# A nanobody against the Trypanozoon inhibitor of cysteine peptidase

A tryptophan in one of the target's loops was the landmark of this site, touched by four residues of the starting nanobody. Nearby lay a proline followed by two threonines, and a strand bearing a phenylalanine. The target was the inhibitor of cysteine peptidase from Trypanozoon. All structures and rankings here came from computer prediction, and none was measured by experiment.

Target sequence: MSHNLFTEEDNNKTIRMVIGETFTIELKSNPTTGYTWLRSGLAGTELSDCTFAIQSKFNNRAPHDNHKNHRRLLVGAGGTMVLEVKALKPGKHTLSLAYGRPWVGFNAAAKRYNIHVEATA

Starting nanobody: QVQLQESGGGLVQAGGSLRLSCAASGSISILFSMGWYRQAPGKQRELVAHSPSDGTTDYADSVKGRFTISRDNAKNTVYLQMNSLKPEDTAVYYCNALFLDSSNYFRFYWGQGTQVTVSS

Residues are numbered sequentially along each chain, without an antibody numbering scheme. At the outset, the nanobody's Y37, L47, H50 and P52 surrounded target W103. CDR1 and CDR2 met the target's P31, T32 and T33, while CDR3 lay along its Q55 to F58 strand. Each mutant was built from and compared with the reference, the best design up to that point. All mutations were in the nanobody.

## CDR3 and the target's strand

The mutant with I30Y in CDR1 and F106Y in CDR3 ranked level with the starting design, which remained the reference. Residue 30 moved from target H70 and L73 to T32 and V75. Y106 preserved the phenylalanine's packing on target P31, S56, K57, F58 and M81 and its backbone hydrogen bond to S56, adding a hydrogen bond to target S29. Nanobody D58 also formed a salt bridge with target R101. These extra polar contacts brought no net benefit.

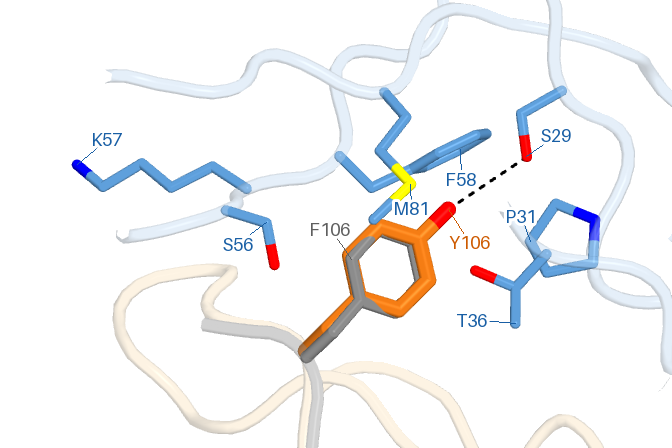
F106Y near target S29, P31 and S56 to F58, with the old side chain gray, the new one orange and target residues blue. The close-ups each come from a single predicted structure, whose polar contacts are dashed; the text counts only contacts that most of the models share.

N104G and F106L, both in CDR3, ranked higher and became the reference. N104 had hydrogen-bonded to the backbone of target F58, and G104 now did so through its own backbone. L106 gave up the phenylalanine's broad contacts and rested on target T36. Elsewhere, nanobody D58 gained a salt bridge with target R101 and a hydrogen bond to W103. Glycine's flexibility may have let the loop settle differently, though neither mutation could be credited alone.

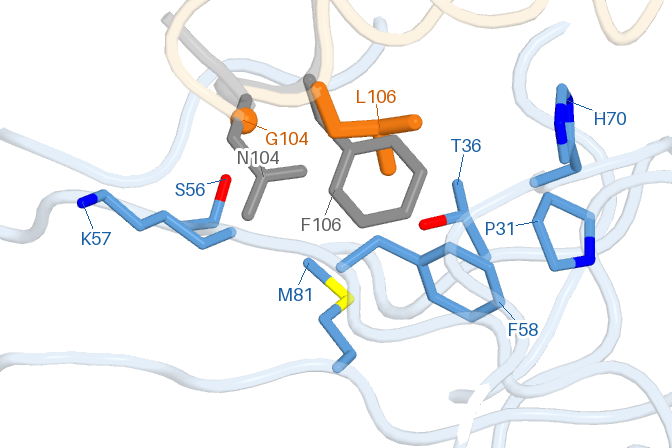
F106L and N104G with target P31, T36, S56, K57 and F58.

Pairing L98P with G104K in CDR3 gave a far lower rank. L98 had only grazed target P31, G34 and T45, and G104 had bonded to the F58 backbone. The mutant could not be placed reliably on the target. Proline removes a backbone hydrogen-bond donor and lysine adds bulk where glycine had none, so either might have distorted the loop.

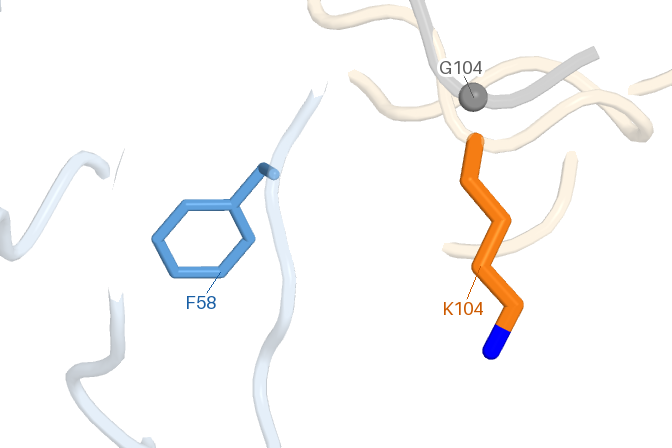
G104K beside target F58.

## Around the tryptophan and the threonines

The CDR2 mutant H50G with D58A ranked lower. H50 had packed against target W103, whereas glycine made no lasting contact. A58 touched W103 but could not reproduce the aspartate's hydrogen bond to it or the salt bridge with R101. Nanobody F108 also lost target G44 and P102, although L106 gained S56. Removing a ring and a complementary charge probably left the tryptophan's loop less well held.

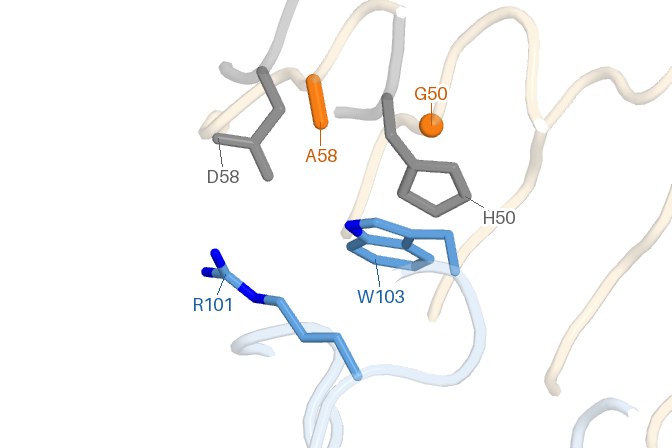
D58A and H50G with target R101 and W103.

In CDR1, L31T with F32L ranked below the reference. L31 had brushed target L73, and threonine had no consistent partner. L32 retained target P31, T32 and L73 but no longer reached F58, suggesting that the larger aromatic ring helped to span these surfaces. Contacts around target W103 shifted too, with nanobody L47 and P52 letting go while Y37 and F108 gained interactions.

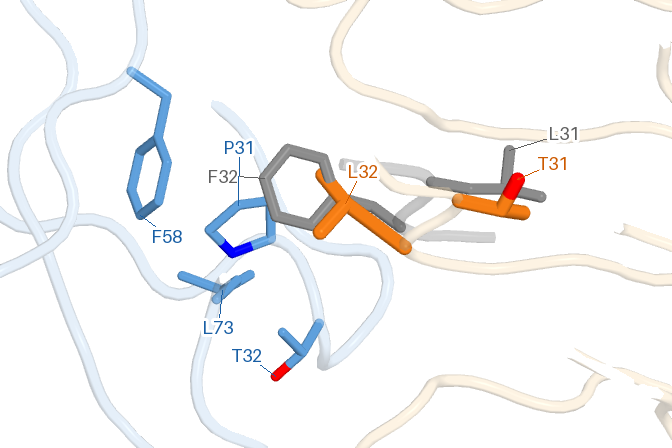
F32L and L31T with target P31, T32, F58 and L73.

Combining F32I in CDR1 with L98E in CDR3 sent the ranking far lower, and no dependable binding arrangement emerged. F32 had covered target P31, T32, F58 and L73, while L98 lay at the edge of contact with P31, G34 and T45. Losing the ring could have mattered, as could putting a charge in largely uncharged surroundings.

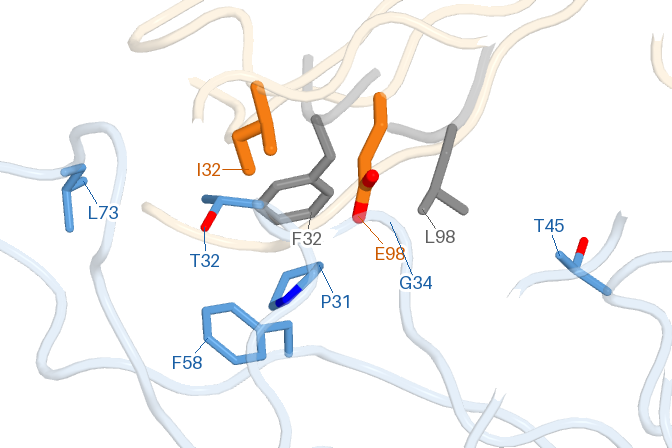
F32I and L98E with target P31, T32, G34, T45 and F58.

L31I in CDR1 with P52A in CDR2 left the rank about unchanged, so the reference stayed. I31 lost the leucine's faint touch on target L73. P52 had packed on target T33, G34 and W103, and alanine kept only T33, while nanobody L106 picked up target S56. The proline ring appeared dispensable.

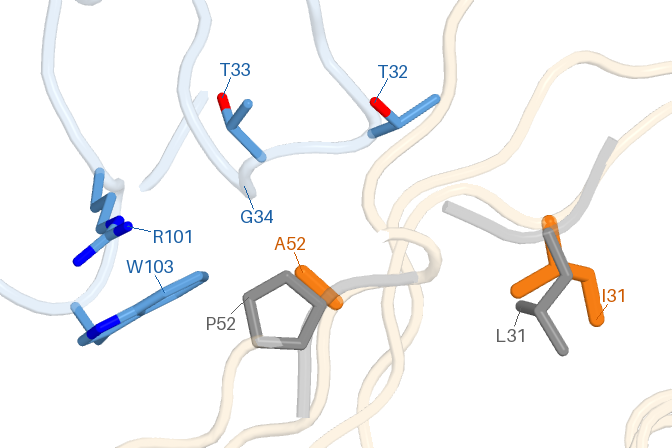
P52A and L31I with target T33, G34 and W103.

## The edges of the interface

A lower rank followed S29N in CDR1 and Y105D in CDR3. S29 had scarcely reached target R71, and asparagine found no stable contact. Y105 had packed along target Q55 and K57 and hydrogen-bonded to Q55; aspartate exchanged all this for a salt bridge with K57. Nanobody S103 and F108 gained backbone hydrogen bonds, but D58 lost its bond to target W103. A salt bridge competing with water may have been a poor substitute for the tyrosine's broad face.

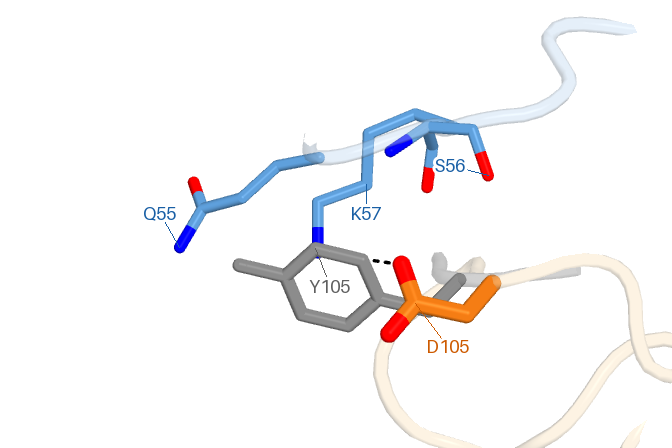
Y105D with target Q55, S56 and K57.

S29V in CDR1 and P52L in CDR2 ranked alongside the reference and were not kept. V29 lacked the serine's marginal contact with target R71. L52 held the proline's contacts with target T33 and W103 but lost G34. At W103, nanobody F108 gained packing while L47 and D58 lost their interactions, changes that may have offset one another.

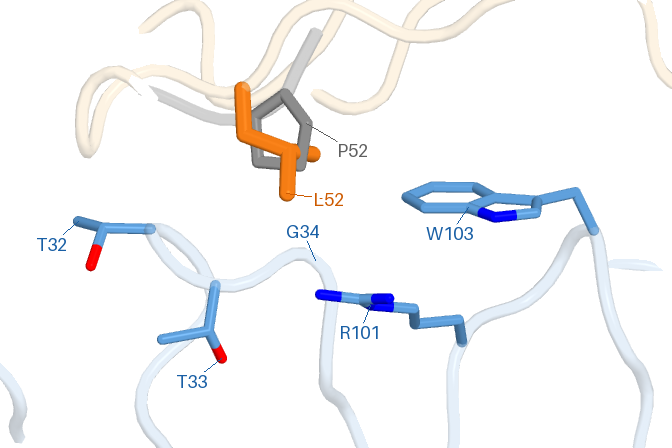
P52L with target T33, G34 and W103.

The ranking hardly moved for P52A in CDR2 with L100A in CDR3, and the reference stood. Alanine at 52 again touched only target T33, giving up G34 and W103. Shortening L100 removed its packing on target F58. That hydrophobic contact seemed to contribute little, perhaps because nanobody F32 and G104 also engaged F58.

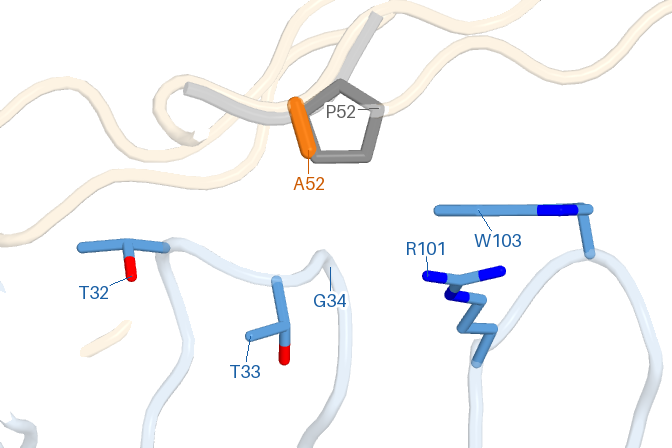
P52A with target T32, T33, G34 and W103.

## Where the three loops met the target

With S33N in CDR1 and L106S in CDR3, the mutant ranked far lower. S33 had just reached target W103, and L106 had packed on T36, but the prediction gave no trustworthy placement for their replacements. Asparagine may have crowded the tryptophan. Alternatively, serine may have removed hydrophobic bulk that phenylalanine, tyrosine and leucine had all supplied at 106.

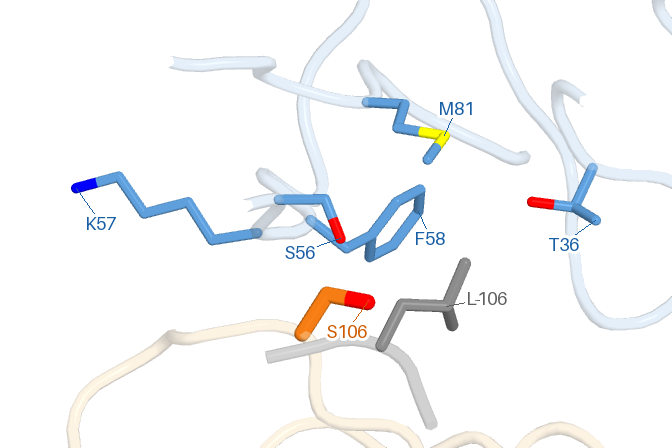
L106S with target T36, S56, K57 and F58.

S33A in CDR1 together with P52T in CDR2 ranked higher, making this the new reference. Alanine packed on target W103, which serine had only skimmed, and T52 kept T33 and W103 while releasing G34. Framework residue Y37 gained a hydrogen bond to the W103 backbone, and nanobody F108 a backbone bond to target T45. Nanobody L47 and D58 lost their W103 contacts, and Y105 shifted its packing from target Q55 to S56. A small nonpolar side chain plausibly suited the tryptophan's ring, but the effect of S33A was not separated from that of P52T.

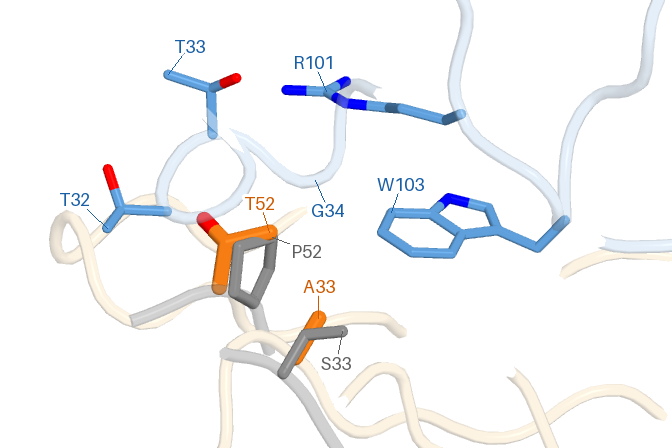
P52T and S33A with target T33, G34 and W103.

D54N in CDR2 with L98T in CDR3 ranked far below this reference and yielded no convincing complex. D54 had packed on target T32 and T33 and bonded backbone to backbone with T32. L98 had by now settled against target G34 and W103. Asparagine could in principle keep a backbone bond, so the shorter, more polar threonine was a likely cause, though the lost charge could not be excluded.

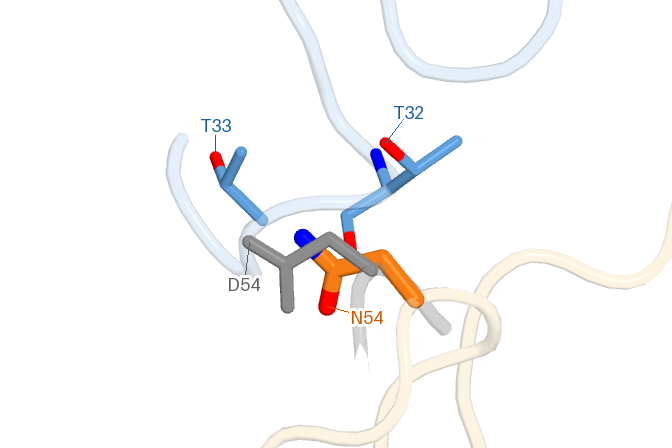
D54N with target T32 and T33.

When L98T was instead paired with T52I in CDR2, the rank was again far lower and the placement uncertain. T52 had contacted target T33 and W103, and L98 had contacted G34 and W103. Position 52 had earlier accepted alanine and leucine, whereas every mutant lacking L98 had fallen sharply. This pointed to the leucine as a support for the interface or for CDR3 itself, although it was never changed alone.

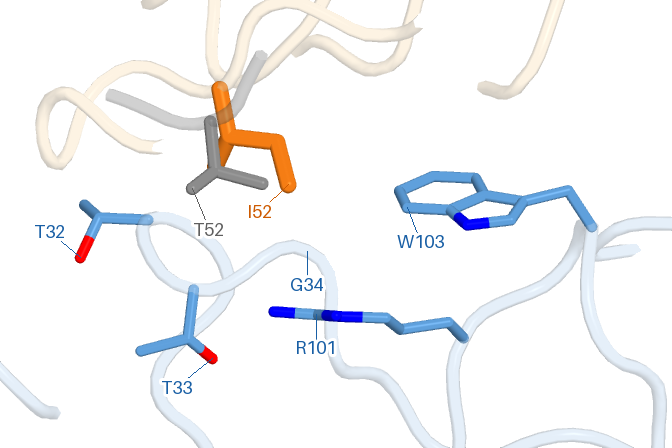
T52I with target T32, T33 and W103.

Two leucines in CDR2, S53L and T57L, ranked higher and were carried forward as the reference. S53 had been in only slight contact with target T32, whereas L53 packed against it and formed a backbone hydrogen bond with it. Neither threonine nor leucine at 57 engaged the target consistently. Nanobody L98 also gained target P102. Covering the methyl-bearing side chain of T32 was the most direct explanation, though an indirect effect of L57 remained possible.

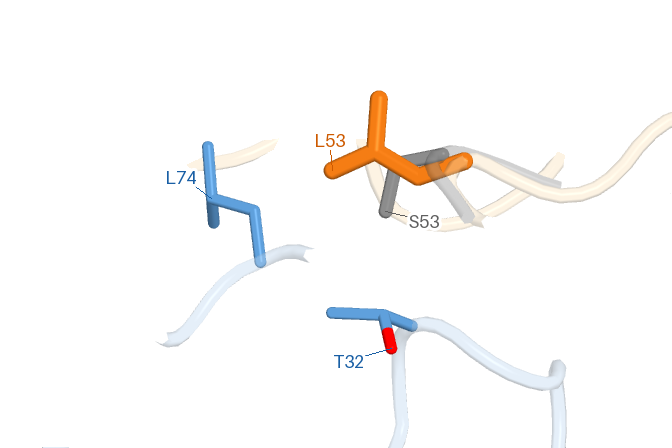
S53L with target T32 and L74.

I30R in CDR1 plus F108H in CDR3 ranked lower and was set aside. I30 had packed on target L74, while arginine merely grazed T32. F108 had covered target G44, T45, P102 and W103. Histidine kept T45 and P102, with a backbone hydrogen bond to T45, but lost the other two, and nanobody L98 slipped off P102. Both mutations made hydrophobic side chains more polar, which probably cost useful packing.

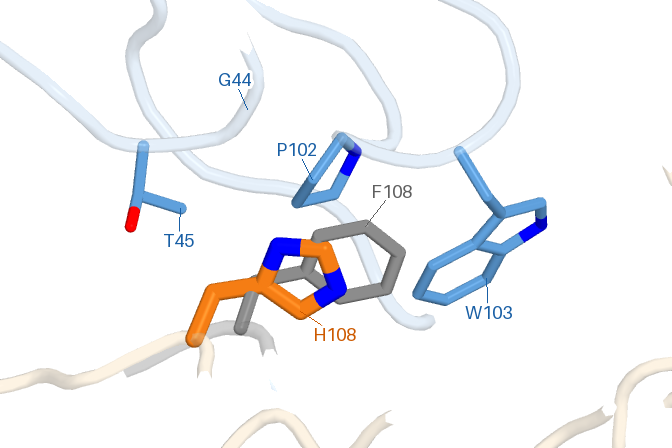
F108H with target G44, T45, P102 and W103.

## What the target favored

The best design carried S33A, P52T, S53L, T57L, N104G and F106L. It ranked far higher than the starting nanobody, and its predicted interface was moderately confident.

Final nanobody: QVQLQESGGGLVQAGGSLRLSCAASGSISILFAMGWYRQAPGKQRELVAHSTLDGTLDYADSVKGRFTISRDNAKNTVYLQMNSLKPEDTAVYYCNALFLDSSGYLRFYWGQGTQVTVSS

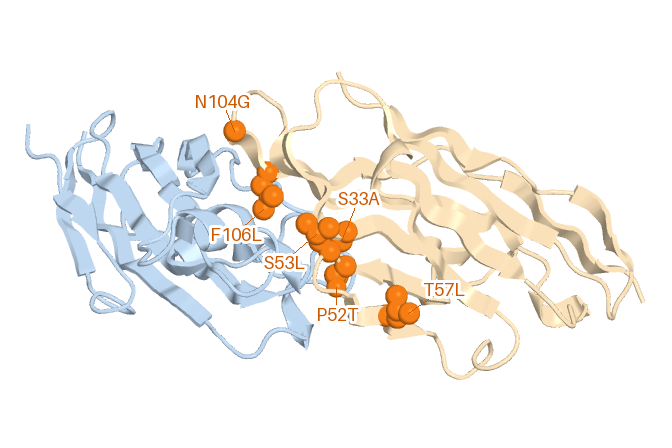
The final complex, with the target pale blue, the nanobody pale orange and the side chains that differ from the start as orange spheres.

The predictions favored enclosing target W103 with mostly nonpolar and aromatic side chains: a small alanine at nanobody position 33, the rings of Y37, H50 and F108, and above all leucine at 98. An acidic residue at 58 complemented target R101. At the target's P31 to T33 segment, they favored an aromatic F32 that also reached F58, and backbone hydrogen bonds from L53 and D54. Along the strand, they favored glycine at 104 and tyrosine at 105, followed by a hydrophobic residue at 106.

Nanobody position 52 accepted several side chains, and L100 appeared expendable. Because the mutations came in pairs, each single-residue preference remained an inference. The predictions argued against replacing L98, stripping H50 and D58 together, shrinking the aromatic residues, or trading hydrophobic packing for polar or charged groups, even when a new salt bridge formed.